Engineer: How does a small helical binder grip a surface where greasy side chains lie among charged and polar ones? The target is a bacterial response regulator transcription factor, possibly just one domain of it.

Target sequence: MTRLLLLDDERVNGELLKLSLEMDGYTVTLCPGLSHARAAITADVSAFIIDHYLGQGETGLELLQEIRQGQTAAAPDSFVIVTSGDDRREEEALASGANMFLLKPFSPLKLSESIHQHLASSS

Starting minibinder, 85 residues: NNLLNKKFKKLTKKEKKKYRKKFKKIYKEIKKLVKAFKDEPQILVVLEFLLEKISDILKYGVTDDAEVKVKPLEKIIKILDKALQ

A model of the two together, with the target as the first chain:
């Protein structure tokens, strides 16, 4: 069972993405904010889907940077997808160490295929 | 892998017909929600994805894991209905 962590502060969107991923066979931990995500990370999370904008001036890039710096239970080289409605965030996300950027609106199929492709290429 | 060891009990023909009716009802509710969330592109894309998945179930037949699929779908409809109030 592949575990995913989804960081999204918009409840309706987060629950919909969680459901779509669960229908494709993933186990999804939905976190509405940085504090929840920090508390929820375990070493067995296979991929992270992190919304860039989290409200109140917070960004998902904070969590990404914590992962890359070894400050969480996750492997520093964990697979991280950053999502945003603003395509100007792509360069920043990749420079911060994201493996992939998805511009909203994106298909749940595209998201699931991206995760699957990564997991299939891992040894 | 955390795949559960539980096995889905084989559904009878009568039970599959009951779940098929539930999936048809869910499909209709999600179609209404598509109209209600017309100004929310990411929500719409996910709702259309769910309609496609349900359409496949109705086309190819209900499988023994039907309850596992129906419960989360019913939950999401309640969440979306509440968000519209």
């Amino acid at each position: 069972m592949t575990r995913l962590l989804l960081l999204d502060d918009e409840r309706v969107n987060g629950e919909l993405l969680k459901l779509s991923l669960e229908m494709d066979g993933y186990t999804v931990t939905l976190c509405p904010g940085l504090s929840h995500a920090r508390a929820a990370i375990t070493a067995d999370v296979s991929a992270f889907i992190i919304d860039h904008y989290l409200g109140q001036g917070e960004t998902g890039l904070e969590l990404l940077q914590e992962i890359r710096q070894g400050q969480t239970a996750a492997a520093p080289d964990s697979f991280v997808i950053v999502t945003s409605g603003d395509d100007r965030r792509e360069e920043e996300a990749l420079a911060s160490g994201a493996n992939m950027f998805l511009l909203k609106p994106f298909s749940p199929l595209k998201l699931s295929e991206s995760i699957h492709q990564h997991l299939a290429s891992s040894s | 892998n955390n795949l559960l060891n539980k096995k889905f009990k084989k559904l009878t023909k009568k039970e599959k017909k009951k779940y098929r009716k539930k999936f048809k009802k869910i499909y209709k509710e999600i179609k209404k929600l598509v109209k209600a969330f017309k100004d929310e592109p990411q929500i719409l894309v996910v709702l259309e994805f769910l309609l496609e998945k349900i359409s496949d179930i109705l086309k190819y037949g209900v499988t023994d894991d039907a309850e596992v699929k129906v419960k989360p779908l019913e939950k999401i409809i309640k969440i979306l209905d509440k968000a519209l109030q």

Analyst: It has to cover the nonpolar groups while accommodating their polar neighbours. The binder's second and third helices meet a target helix bearing Leu16 and Leu19, and the second also reaches the stretch from the target's Pro105 to Leu109. All the structures and binding changes here come from computation, not measurement.

Engineer: What happens with phenylalanine in place of Gln42 and glycine in place of Leu73?

Analyst: The calculation strongly disfavors that variant. The binder's Gln42 originally hydrogen-bonds to the backbone of the target's Phe106, while Leu73 grazes the target's Leu19. No reliable bound arrangement emerges afterward. Glycine can destabilize a helix, but either mutation could be responsible.

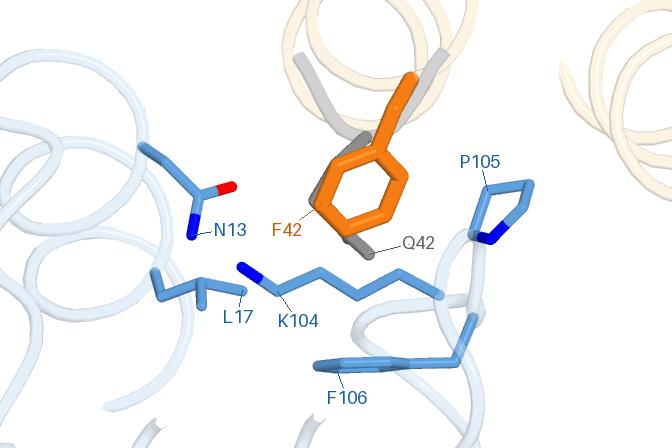
Phenylalanine in place of Gln42 near the target's Asn13, Pro105 and Phe106, with the old side chain gray, the new one orange and target residues blue. Throughout, dashed lines are the polar contacts of just the one model drawn; the text counts only contacts that most of the models share.

Engineer: And alanine in place of Pro72, with lysine in place of Asp81?

Analyst: The pair is predicted to be tolerated. Alanine only brushes the target's Leu19, where proline rests against it, and position 81 has no lasting target contact with either charge. The starting design remains the running best.

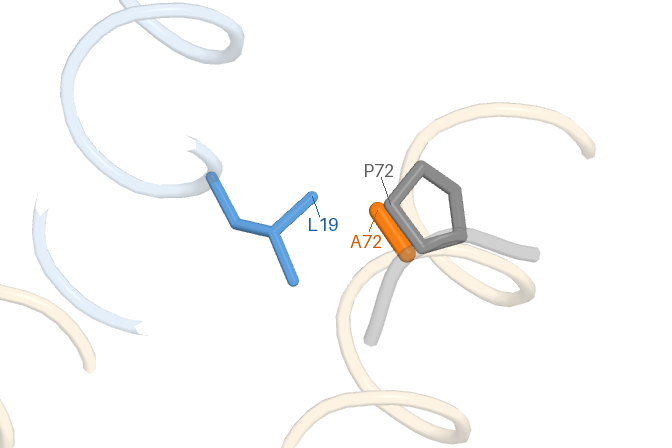
Alanine in place of Pro72, beside the target's Leu19.

Engineer: What about lysine in place of Leu3 and tyrosine in place of Ile79?

Analyst: That scores level with the running best and is not kept. Tyrosine extends isoleucine's contact with the target's Glu15 to Arg11 and Val12, while neither residue at position 3 engages the target. Covering more surface need not improve predicted binding.

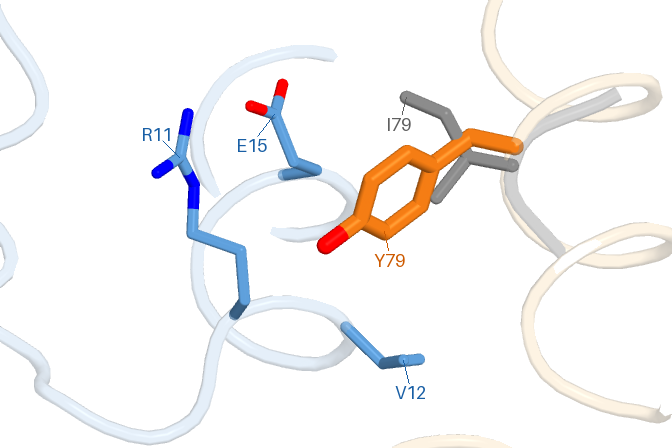
Tyrosine in place of Ile79, with the target's Arg11, Val12 and Glu15.

Engineer: Does leucine in place of Ile43 make a difference?

Analyst: Yes, it gives a poorer predicted binder. Isoleucine lies against the target's Val12 and Leu16; leucine keeps Val12 but trades Leu16 for the polar Asn13. Moving the side chain's branch point apparently spoils a nonpolar fit.

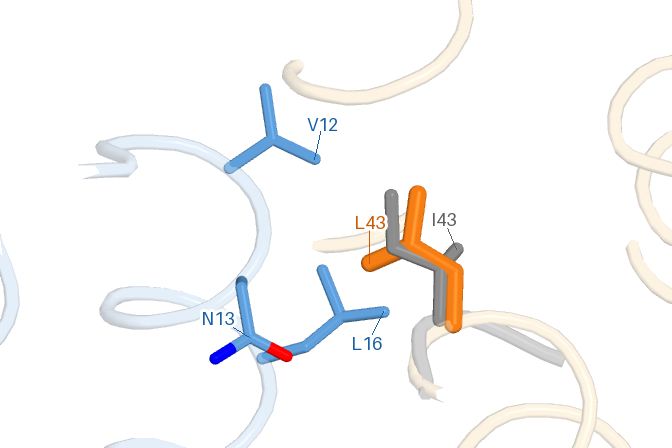
Leucine in place of Ile43, with the target's Val12, Asn13 and Leu16.

Engineer: How about aspartate in place of Asn1 and aspartate in place of Leu73?

Analyst: That scores far below the running best. Neither aspartate holds a target contact, and the binder shifts, its Ile43 leaving the target's Leu16 and its Pro72 leaving Leu19. A charge at 73 may disturb nonpolar packing, though that mutation is not isolated.

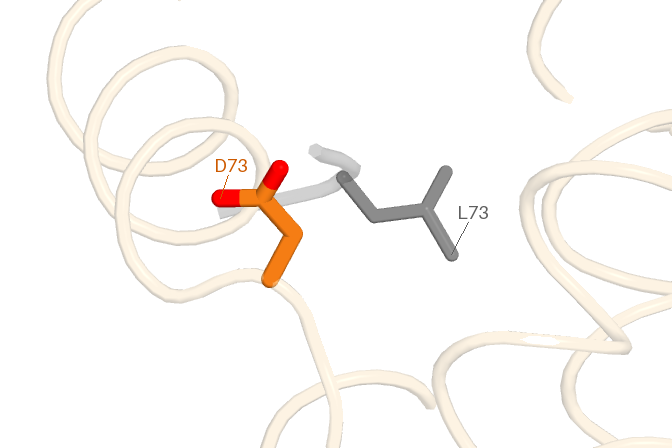
Aspartate in place of Leu73, with the old binder laid onto the new pose and no target residue close enough to draw.

Engineer: And methionine in place of Phe49, with glutamate in place of Leu73?

Analyst: The combination is predicted to be severely damaging. Methionine retains phenylalanine's contacts with the target's Ser20 and Pro108 but loses Leu109. Glutamate lies against the target's Met23, which cannot compensate its charge. Losing the ring, adding the acid or both could explain the result.

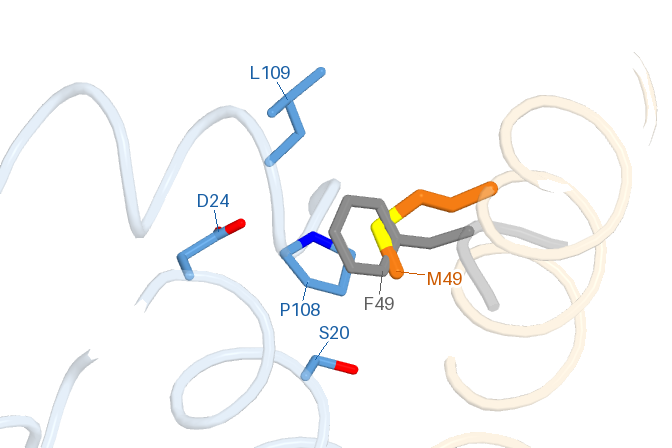
Methionine in place of Phe49, with the target's Ser20, Pro108 and Leu109.

Engineer: What does leucine in place of Gln42 do?

Analyst: The calculation shows no real preference, so the starting design stays. The hydrogen bond to the target's Phe106 disappears, and leucine settles against its Lys104 and Pro105 as the binder shifts. That bond seems dispensable, or at least replaceable by packing.

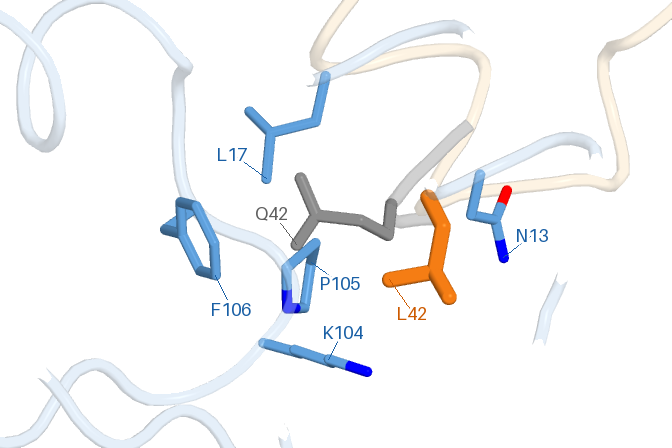
Leucine in place of Gln42, near the target's Lys104, Pro105 and Phe106.

Engineer: Suppose we have valine in place of Ile76 and phenylalanine in place of Leu80?

Analyst: That variant is disfavored by the calculation. Isoleucine spans the target's Glu15, Leu16 and Leu19, whereas the shorter valine reaches only Leu16. Phenylalanine meets the target's Val12 and Leu16 just as leucine does. Lost reach at 76 is a plausible cause, but the ring may also fit poorly.

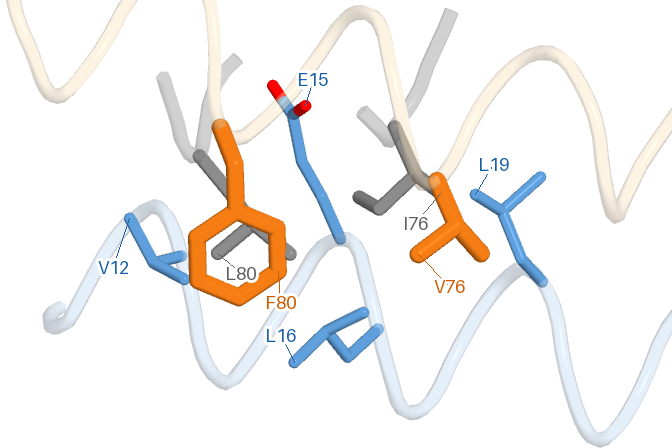
Valine in place of Ile76 and phenylalanine in place of Leu80, with the target's Val12, Glu15, Leu16 and Leu19.

Engineer: What about serine in place of Leu4 and phenylalanine in place of Gln42?

Analyst: This is a better predicted binder, and both mutations enter the running best. Phenylalanine gives up glutamine's hydrogen bond and spreads across the target's Asn13, Leu17 and Pro105, while the binder's Pro72 and Leu73 pick up the target's Met23. Position 4 makes no steady contact, so the ring is the likelier contributor, though it is not tested alone. This also casts suspicion on Gly73 in the earlier pairing.

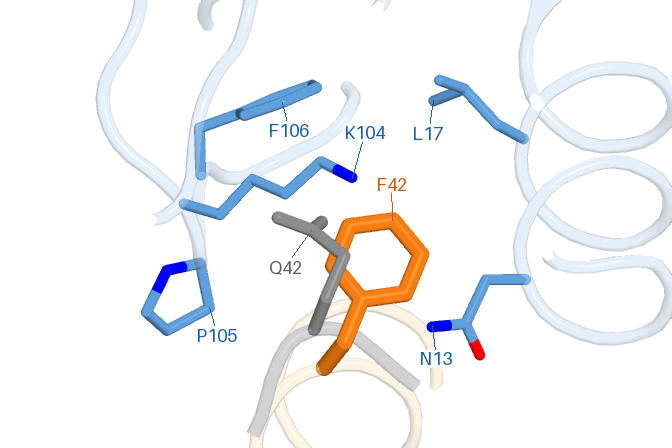
Phenylalanine in place of Gln42, with the target's Asn13, Leu17 and Pro105.

Engineer: From there, isoleucine in place of Val45 and isoleucine in place of Leu80?

Analyst: The calculation disfavors them heavily. Position 45 still meets the target's Pro105 and Ser107, and position 80 its Leu16. Elsewhere some contacts return and others vanish, which does not explain so large a drop.

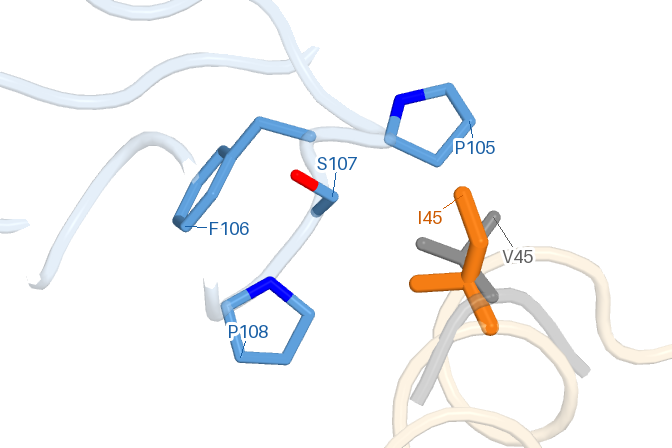
Isoleucine in place of Val45, near the target's Pro105 and Ser107.

Engineer: And valine in place of Leu73?

Analyst: It is predicted to be tolerated, without displacing the running best. Valine keeps leucine's contact with the target's Met23, although the binder's Phe42 loses some packing. Set beside the glycine and acidic variants, this suggests that 73 needs a nonpolar side chain.

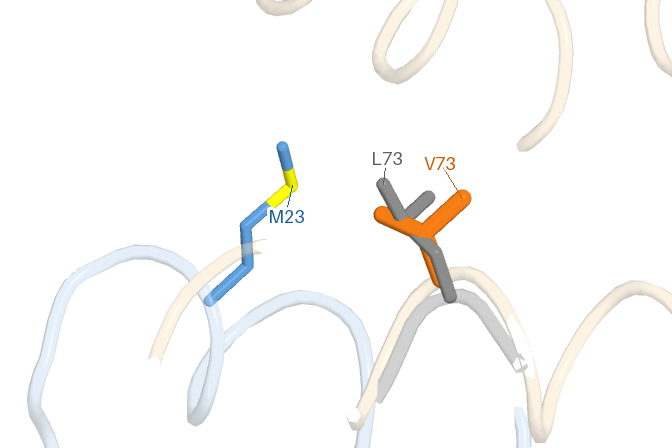
Valine in place of Leu73, beside the target's Met23.

Engineer: How does histidine in place of Leu50 fare?

Analyst: It scores above the running best and is carried forward. Histidine preserves leucine's contact with the target's Met23 and adds packing and a hydrogen bond to its Ser20. A ring with polar nitrogens seems to suit this mixed patch, even though the binder's Lys53 loses its salt bridge to the target's Asp24.

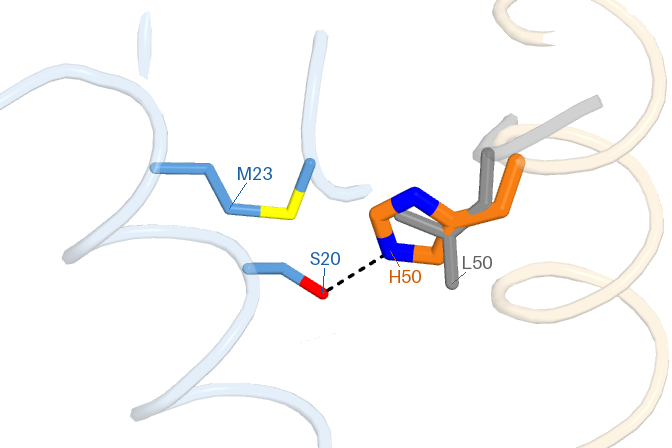
Histidine in place of Leu50, with the target's Ser20 and Met23.

Engineer: What of phenylalanine in place of Leu3 and arginine in place of Lys75?

Analyst: Predicted binding is essentially unchanged, and neither is adopted. The binder's Leu3 now lies by the target's Asp24 and Gly25, and phenylalanine adds Met23. Arginine rests on the target's Leu19 as lysine does.

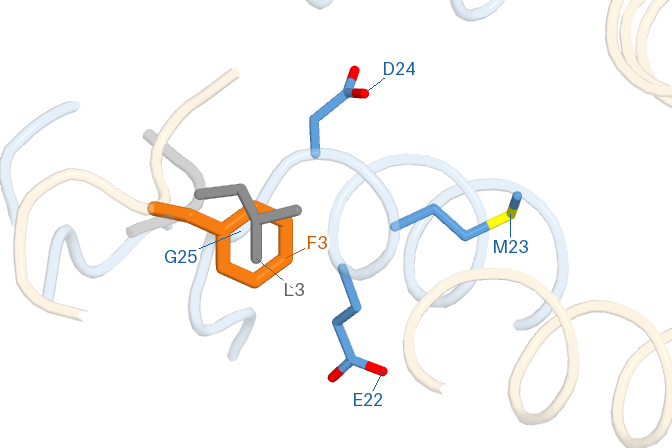
Phenylalanine in place of Leu3, near the target's Met23, Asp24 and Gly25.

Engineer: And serine in place of Ala83?

Analyst: It scores about the same, so alanine stays. Both only skim the target's Val12, probably leaving the added hydroxyl little to influence.

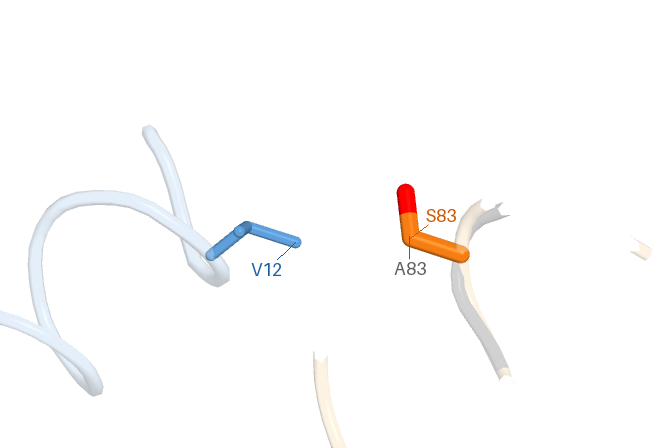
Serine in place of Ala83, near the target's Val12.

Engineer: What about isoleucine in place of Pro72 with arginine in place of Lys75?

Analyst: The pair is predicted to be advantageous and joins the running best. Isoleucine keeps proline's contacts with the target's Leu19 and Met23 and adds Glu22. Arginine stays on Leu19 and forms a salt bridge with the target's Glu15, while the binder's Lys53 regains its bridge. Arginine brought no gain alongside Phe3, so isoleucine may help position it, but their shares are unresolved.

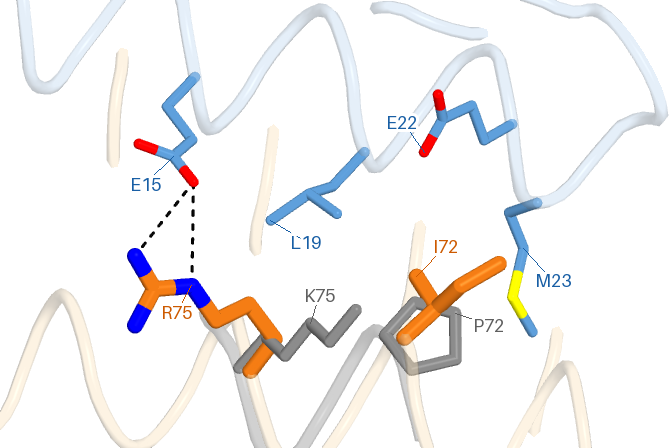
Isoleucine in place of Pro72 and arginine in place of Lys75, with the target's Glu15, Leu19, Glu22 and Met23.

Engineer: And threonine in place of Ser4, with phenylalanine in place of Ile72?

Analyst: That is a much poorer predicted binder. Phenylalanine touches the same target residues as isoleucine, but the binder's Phe49 leaves the target's Ser20 and the Lys53 salt bridge breaks. Position 4 remains out of steady contact, so the bulky ring may be unsettling the interface, though threonine cannot be excluded.

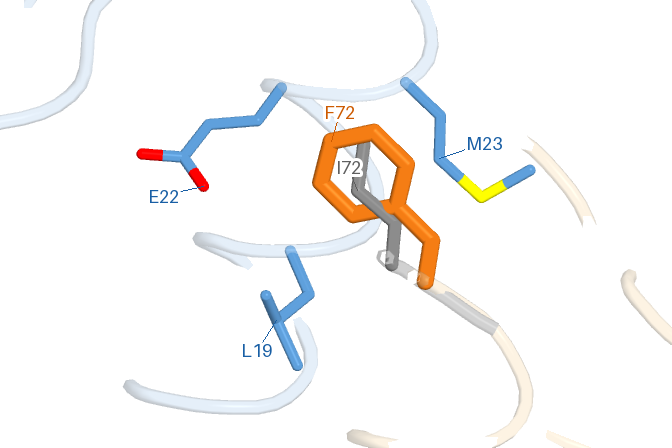
Phenylalanine in place of Ile72, with the target's Leu19, Glu22 and Met23.

Engineer: Which design comes out best overall?

Analyst: The one carrying Ser4, Phe42, His50, Ile72 and Arg75. It scores far above the start, with a confidently predicted interface.

Final sequence: NNLSNKKFKKLTKKEKKKYRKKFKKIYKEIKKLVKAFKDEPFILVVLEFHLEKISDILKYGVTDDAEVKVKILERIIKILDKALQ

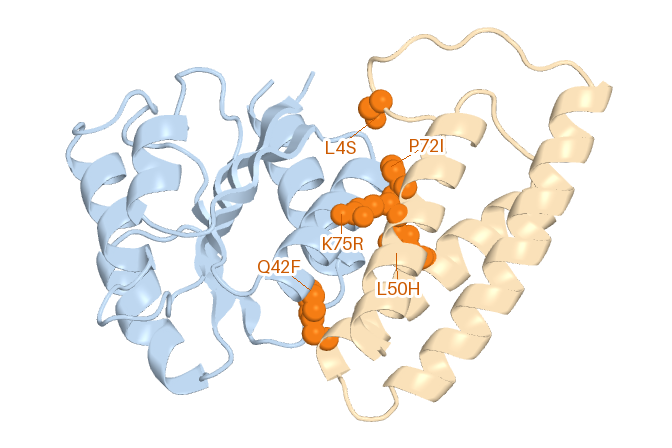
The whole final complex, with the target pale blue, the binder pale orange and side chains that differ from the start as orange spheres.

Engineer: So what does this target want from a binder?

Analyst: The predictions favor nonpolar cover for the target's Leu16, Leu19 and Met23, supplied by the binder's Val46, Ile72, Leu73, Ile76 and Leu80. The binder's aromatic Phe42 lies on the target's Asn13 and Leu17, and Phe49 on its Pro108 and Leu109. Polar groups fit where they have partners: the binder's His50 with the target's Ser20, Lys53 with Asp24, and Arg75 with Glu15.

They argue against leucine at binder position 43. Less certainly, since these mutations come in pairs, they argue against glycine or acids at 73, a large ring at 72, shortening Ile76, losing the ring at 49, and reshaping Val45 or Leu80.